# Nanobody variants against TATA-box-binding protein

The target is the TATA-box-binding protein of Hadesarchaea archaeon, possibly a single domain of it.

Target sequence: MVVSVTYEGTKFNLEKLATIDGTRYDSENFPGVVYKSELPRAAFLIFSSGKMNCVGVKSIEDAKLAIKRLTRKLRPAW

Starting nanobody, numbered sequentially along the chain: QVQLVESGGGLVQAGGSLKVSCAASGRTSSIYFMAWFRQAPGKEREFVSGIDRDGDTNYADSVKGRFTISRDNTKNTVSLQMDSLKPEDTAVYYCAAYQFRSSGGELSTTPTYWGQGTQVTVSS

Predicted structure:
């Protein structure tokens, strides 16, 4: 299951996001930051445009929880 | 088990336009991002443009405003329209796909599949 969220009026600084533990960023090979959530299990694709794709969740409820937890974790580099 | 086949390359004069296309076949349902890379002689392969399943696009700064990526999900085809071409755009253009695999559980930042490439030559 894929759930997408776009934060209107927000652009992510991917270099700053890449300073957060658990992120992976290789701009030569992918234009976004990747983050893996374990509970609930999910992967995130985070683009400078403010778009975030939550991939691999089993339910909408899990996606909401994963997005909430990730948003809190990324806030310092927002 | 995904095959990517590029087409549409050729010779064009500076200022001209060209469209390259990539057809994906095989187990394509888990592909979440498709992209174009290019490699000029003596240079490293570089990201050009990409598109996700929702149709949202990404571009390298060097091609913004000149290149347009699009996707036809019914044909599993991704195309790159290249306008206002410059000699610096001369390269082999490669189609790439990124696949999420539930076994292993990790989303890679590198492409899973590559095409064979198509030559684009821009003469001055």
């Amino acid at each position: 299951m894929v759930v997408s969220v776009t934060y209107e009026g927000t652009k992510f600084n991917l270099e700053k996001l890449a300073t957060i533990d658990g992120t992976r960023y290789d701009s030569e090979n992918f234009p976004g930051v990747v983050y893996k959530s374990e509970l609930p299990r999910a992967a995130f694709l985070i683009f400078s445009s403010g778009k975030m794709n939550c991939v691999g969740v089993k339910s909408i409820e899990d996606a909401k929880l994963a997005i909430k937890r990730l948003t809190r974790k990324l806030r310092p580099a927002w | 088990q995904v095959q990517l086949v590029e087409s549409g390359g050729g010779l064009v004069q500076a200022g001209g336009s060209l469209k390259v296309s990539c057809a994906a076949s095989g187990r394509t349902s888990s592909i979440y991002f498709m992209a174009w890379f290019r490699q000029a002689p003596g240079k490293e392969r570089e990201f050009v443009s990409g598109i996700d399943r929702d149709g949202d696009t990404n571009y390298a700064d060097s091609v913004k405003g000149r290149f347009t990526i699009s996707r036809d999900n019914t044909k599993n085809t991704v195309s790159l329209q290249m306008d206002s071409l410059k000699p610096e755009d001369t390269a082999v253009y490669y189609c790439a796909a990124y696949q999420f695999r539930s076994s292993g559980g990790e989303l890679s930042t590198t492409p899973t599949y590559w095409g064979q490439g198509t030559q684009v030559t821009v003469s001055s």

All structures and binding outcomes here come from computational modelling of the complex, not from measurement.

Variant 1. S103→G and E106→S, both in CDR3, together rank higher than the starting design, and the variant becomes the incumbent. S103 has no steady target contact, while G103 grazes target R41. Position 106 only brushes target K36, before and after. These faint contacts do not explain the gain, and neither mutation can be credited alone.

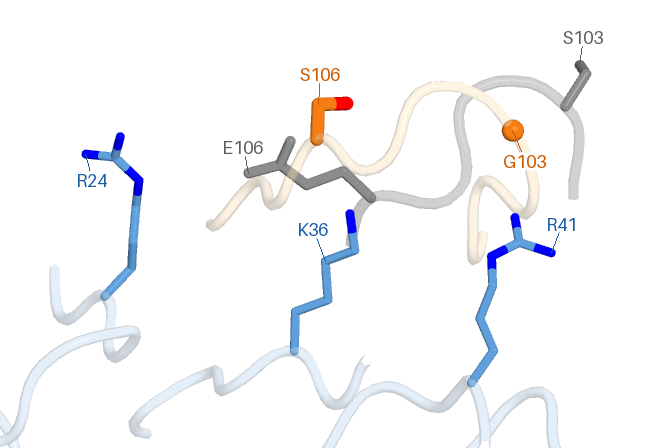
S103→G and E106→S near target R24, K36 and R41, with old side chains in gray, new ones in orange and target residues in blue. Throughout, dashed lines are the polar contacts of just the one model drawn; the discussion ignores those that don't recur across predictions.

Variant 2. T110→K in CDR3 is predicted to strengthen binding and is carried forward. Lysine packs against target N29, as threonine does, while binder F100 shifts from target V55 to F30. A positive charge may suit this loop, which holds the target's acidic D26 and E28, although no salt bridge appears.

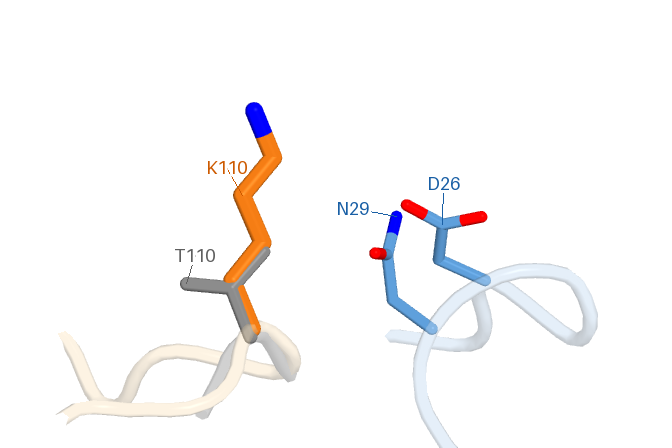
T110→K with target D26 and N29.

Variant 3. With G105→R and T109→D in CDR3, the design ranks far lower, so the incumbent stays. R105 loses the glycine's backbone hydrogen bond to target K36 and lies near the positive K36 and R41. D109 trades packing on target R24 and V34 for a salt bridge to R24, but sits close to the negative D26. Charge repulsion could be a cost at either position.

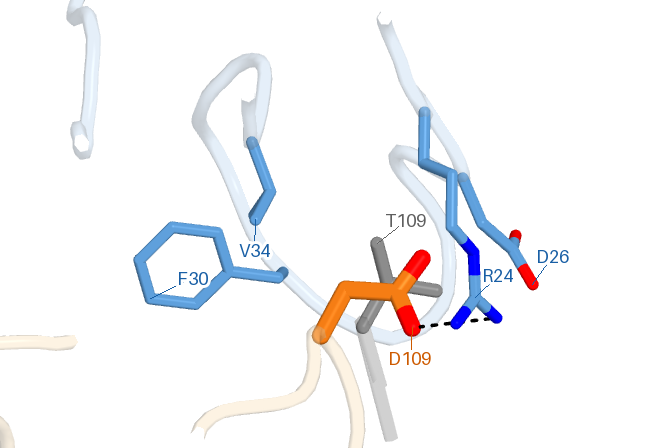
T109→D with target R24, D26, F30 and V34.

Variant 4. D56→I in CDR2 and G104→D in CDR3 are predicted to bind much worse and are dropped. Isoleucine still rests against target K51 but cannot keep the aspartate's salt bridge. D104 gains a backbone hydrogen bond to target K36, and binder Y32 and F100 change packing partners. The lost charge pair is a plausible cause, though it is not isolated.

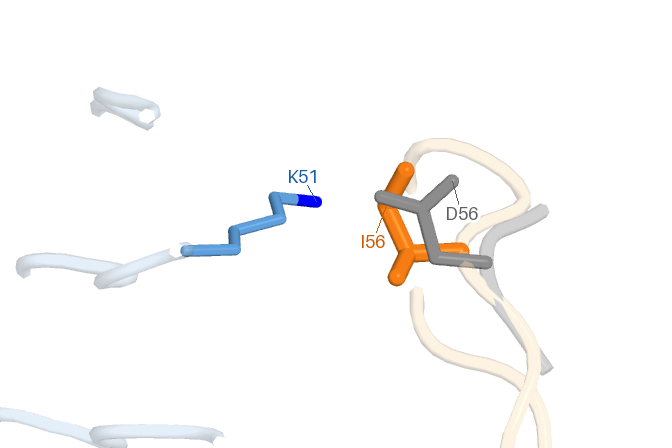
D56→I with target K51.

Variant 5. F33→P in CDR1 with G105→Y in CDR3 ranks far below the incumbent and is discarded. The model cannot place this binder with confidence. In the incumbent, F33 packs on a hydrophobic patch of target F30, P31 and F47, and G105 hydrogen-bonds to target K36. Proline removes the aromatic ring and constrains the backbone.

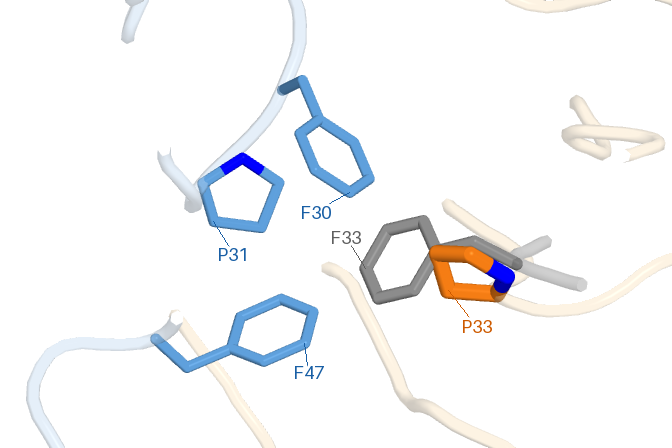
F33→P with target F30, P31 and F47.

Variant 6. G105→Y alone is predicted to weaken binding and is not kept. The tyrosine packs on target K36, E38 and R41 and hydrogen-bonds to E38, but the backbone bond to K36 disappears, as it does with arginine. The loop probably needs glycine's small size or flexibility to make that bond. The milder loss here suggests that F33→P adds damage of its own in variant 5.

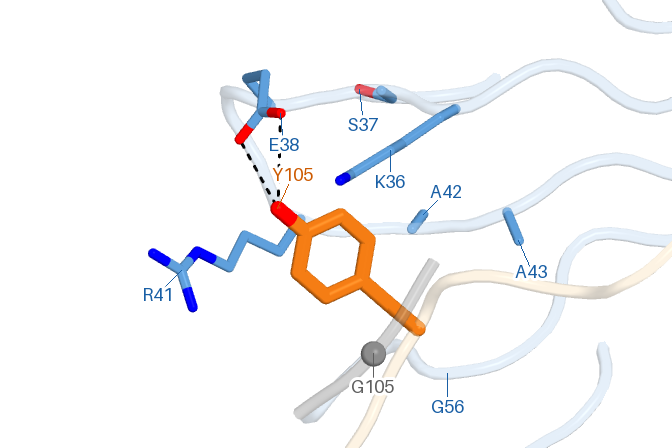
G105→Y with target K36, E38 and R41, showing the old binder laid onto the new pose.

Variant 7. Y32→E and F33→L in CDR1 rank much lower, leaving the incumbent in place. No reliable binding pose emerges. The incumbent's Y32 covers target V2 and V55, a nonpolar surface that likely suits glutamate poorly. Leucine is hydrophobic but lacks the flat ring that F33 lays against target F30, P31 and F47.

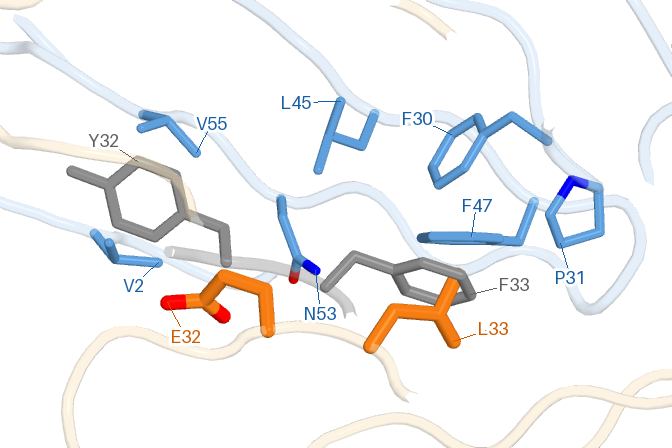
Y32→E and F33→L with target V2, F30, P31, F47 and V55.

Variant 8. The pair D56→F in CDR2 and F100→H in CDR3 is predicted to bind worse and is set aside. F56 packs on target F47, S49 and K51 at the price of the K51 salt bridge. The more polar H100 leaves the phenylalanine's site on target F30, V34 and L45 and rests on V55. Binder G105 also loses its bond to target K36. Either mutation could be responsible.

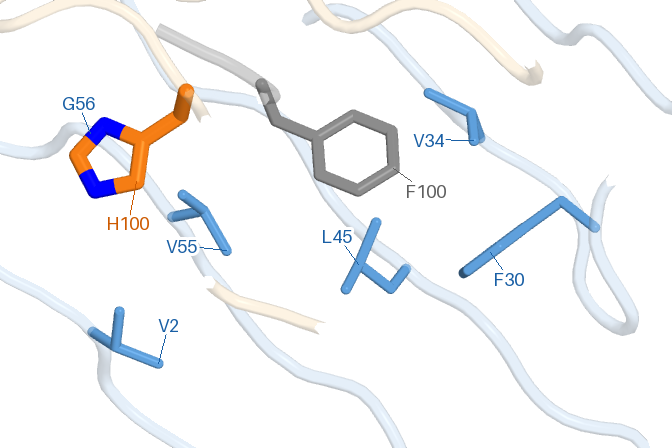
F100→H with target F30, V34, L45 and V55.

Variant 9. D56→Q in CDR2 plus Y98→L in CDR3 ranks far lower and is not adopted. The pose becomes uncertain, so only the old contacts offer clues. Neutral glutamine cannot form the salt bridge to target K51. Leucine has neither Y98's hydroxyl, the likely partner for the backbone of target N29, nor its ring for packing on target F30.

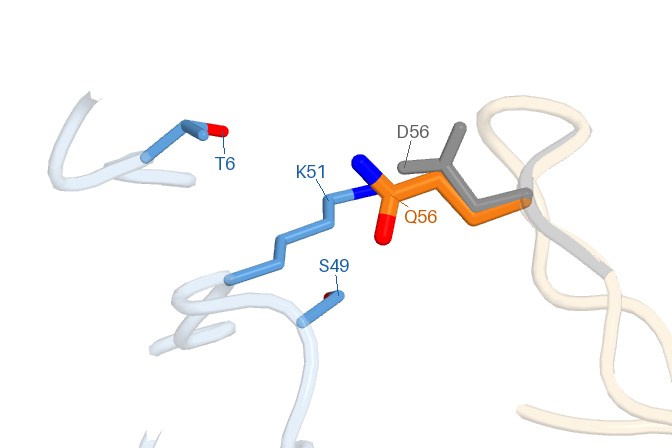
D56→Q with target T6, S49 and K51, showing the variant laid onto the earlier design's pose.

Variant 10. F33→Y in CDR1 and N58→H in CDR2 are predicted to bind better, giving a new incumbent. Y33 keeps the phenylalanine's packing on target F30, P31 and F47. N58 reaches only target P31 in the previous incumbent, whereas H58 also reaches target F47. A pair of rings may cover this patch more fully, but the gain cannot be split between them.

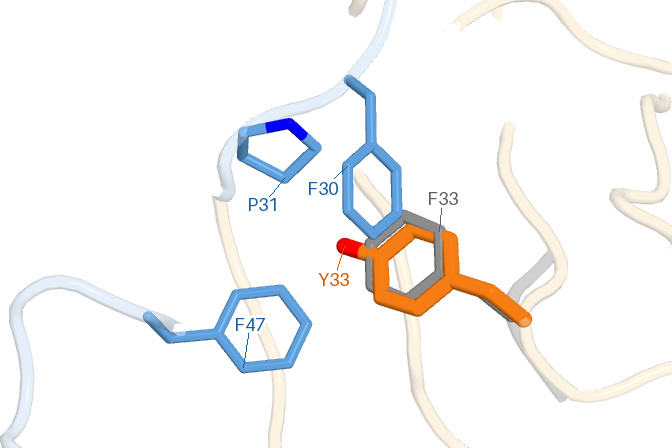
F33→Y with target F30, P31 and F47.

Variant 11. Y33→E in CDR1 with G103→A in CDR3 ranks much lower and is dropped. The complex has no dependable pose. G103 only skims target K36 and R41, while Y33 sits on target F30, P31 and F47. Putting a charge on that hydrophobic patch seems the likelier problem, though alanine could also stiffen the loop.

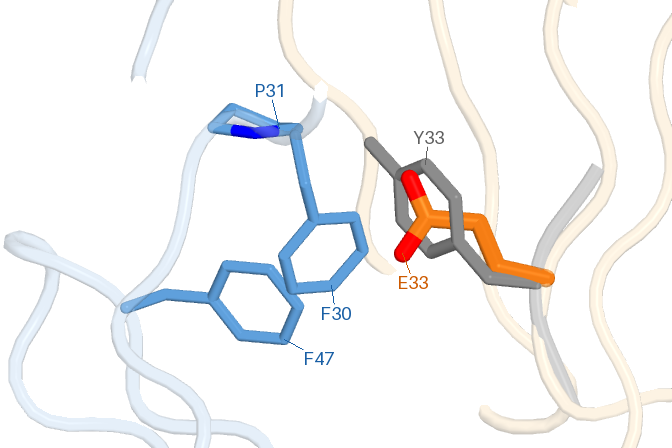
Y33→E with target F30, P31 and F47, showing the variant laid onto the earlier design's pose.

Variant 12. Y98→F and K110→H in CDR3 are predicted to weaken binding greatly, and the incumbent holds. F98 still packs on target F30 but loses the hydrogen bond to the target's N29 backbone. H110 stays against N29, though histidine is mostly uncharged. Binder F100 also slips from target F30 and V34 to V55. The missing hydroxyl, the missing charge or both may matter.

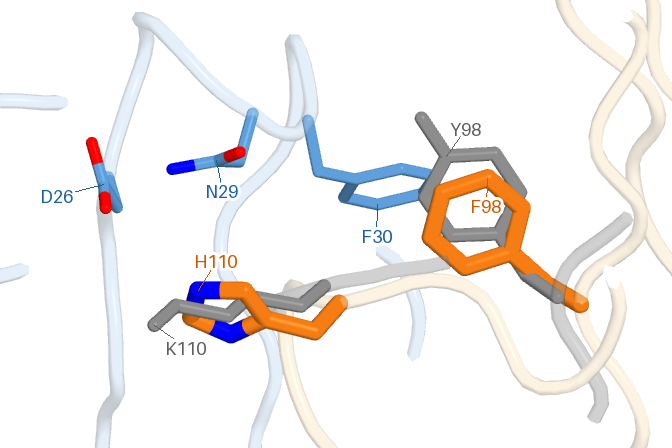
Y98→F and K110→H with target D26, N29 and F30.

Variant 13. S30→G in CDR1 ranks far lower and is discarded. Neither residue has a steady target contact, yet binder Y32 loses target V2, and binder F100 moves from target F30 and V34 to A43 and V55. The effect is presumably indirect, with glycine perhaps loosening the loop that positions Y32.

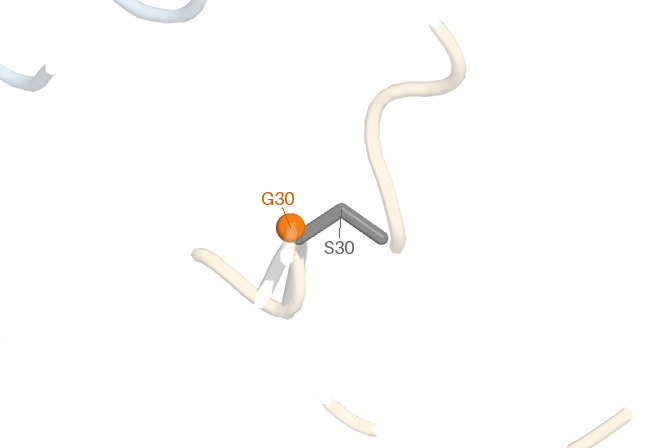
S30→G, with no target residue close enough to be drawn.

Variant 14. Q99→E in CDR3 ranks about level with the incumbent and is not carried forward. Neither side chain steadily touches the target, which may be why the added charge is tolerated. Binder S102 picks up packing on target R41, to no evident benefit.

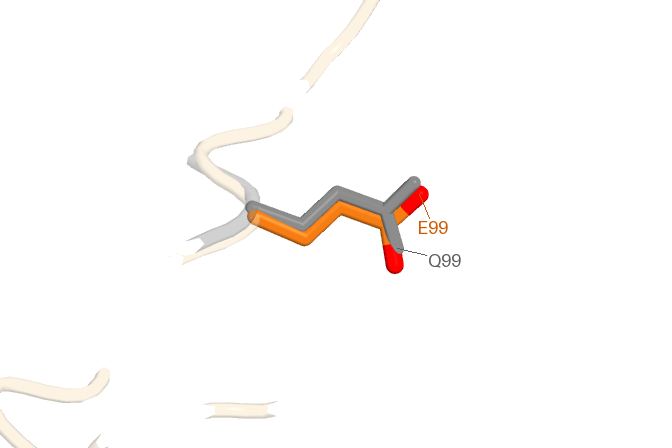
Q99→E, with no target residue close enough to be drawn.

Variant 15. Y98→P with S102→V, both in CDR3, is predicted to bind far worse and is not kept. The model finds no convincing placement. Proline cannot reproduce Y98's contacts with target N29 and F30. The incumbent's S102 packs on target A42 and G56 and hydrogen-bonds to the G56 backbone, and valine has no hydroxyl to offer there.

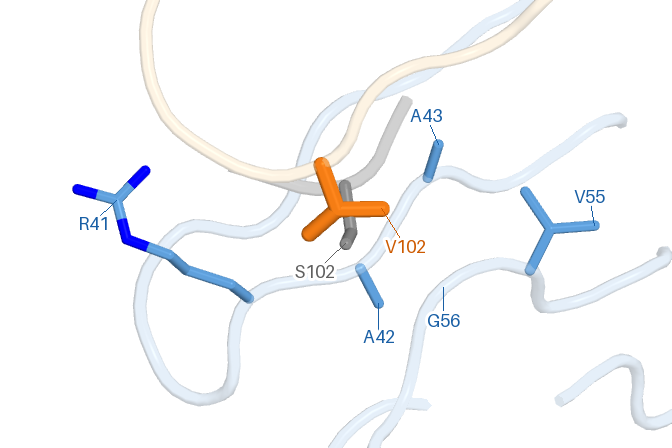
S102→V with target R41, A42 and G56.

Variant 16. G104→K in CDR3 leaves predicted binding essentially unchanged, so the incumbent remains. Glycine only grazes target K36 and R41, whereas K104 makes a backbone hydrogen bond to K36. Aspartate makes such a bond in variant 4 too, suggesting that it does not depend on the side chain's charge.

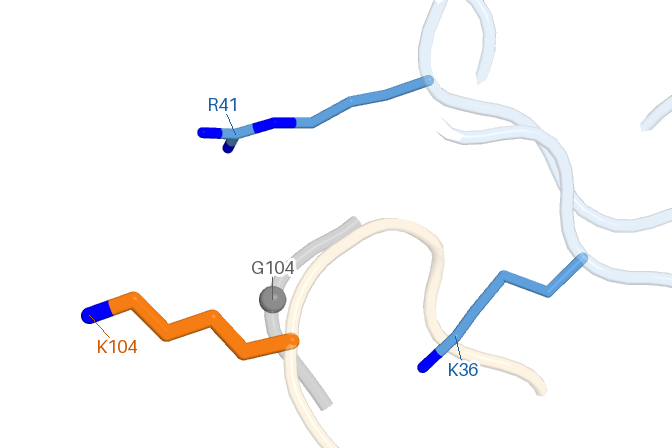
G104→K with target K36 and R41.

Variant 17. R53→T in CDR2 ranks higher and becomes the incumbent. Both residues make only glancing contact with target V2. Elsewhere, binder S102 leaves target A42 and gains a hydrogen bond to target K36. Removing a long, positive side chain may help the neighbouring binder D52 and D54 engage target K51, but the contacts do not show this.

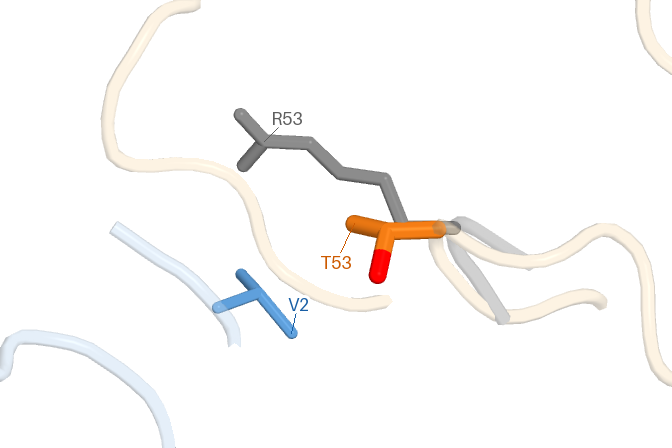
R53→T with target V2.

Variant 18. S108→V in CDR3 is predicted to bind worse and is dropped. Serine brushes target R24 and V34, and valine only V34. Binder L107 leaves target A43 and picks up T23 and R24, while binder S102 loses its bond to target K36. The branched side chain may be nudging the loop out of place.

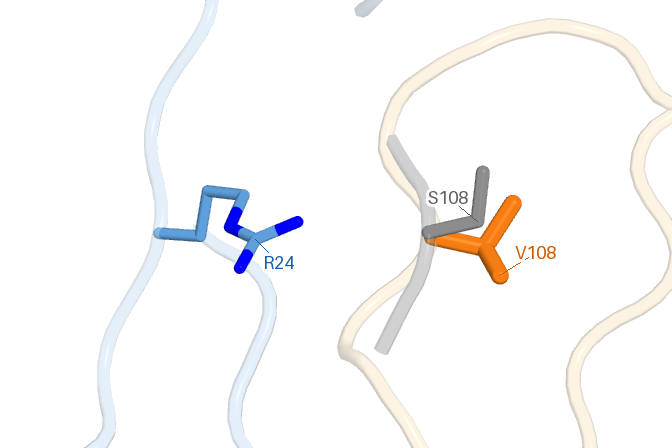
S108→V with target R24.

The best design overall is variant 17, which carries F33→Y, R53→T, N58→H, S103→G, E106→S and T110→K. It ranks far higher than the starting design, and its interface is predicted with confidence.

Final sequence: QVQLVESGGGLVQAGGSLKVSCAASGRTSSIYYMAWFRQAPGKEREFVSGIDTDGDTHYADSVKGRFTISRDNTKNTVSLQMDSLKPEDTAVYYCAAYQFRSGGGSLSTKPTYWGQGTQVTVSS

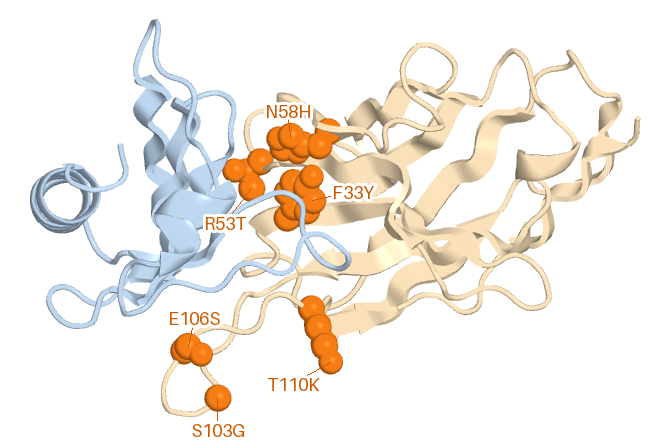
The final complex, with the target in pale blue, the binder in pale orange and side chains that differ from the start as orange spheres.

The predictions favor rings on the target's exposed hydrophobic surface. Binder Y33 and H58 cover the patch around target P31 and F47, binder Y32 covers target V2 and V55, and binder F100 sits on target F30, V34 and L45. Binder L107 and T109 add packing around target V34. Tyrosine is preferred at binder position 98, where it both packs on target F30 and hydrogen-bonds to the N29 backbone.

At the edges, the predictions favor aspartates at binder positions 52, 54 and 56 around target K51, lysine at 110 beside target N29, and threonine over arginine at 53. They also favor keeping glycine at binder position 105 and serine at 30 and 108. Binder positions 99 and 104 tolerate the charged residues tried singly.

The changes to avoid are non-aromatic residues at binder position 33, replacement of Y98 or D56, bulk at 105 and glycine at 30. The evidence on 33, 56 and 98 comes from paired mutations and is less certain. New contacts alone do not ensure better predicted binding, particularly when they displace an existing hydrogen bond or salt bridge.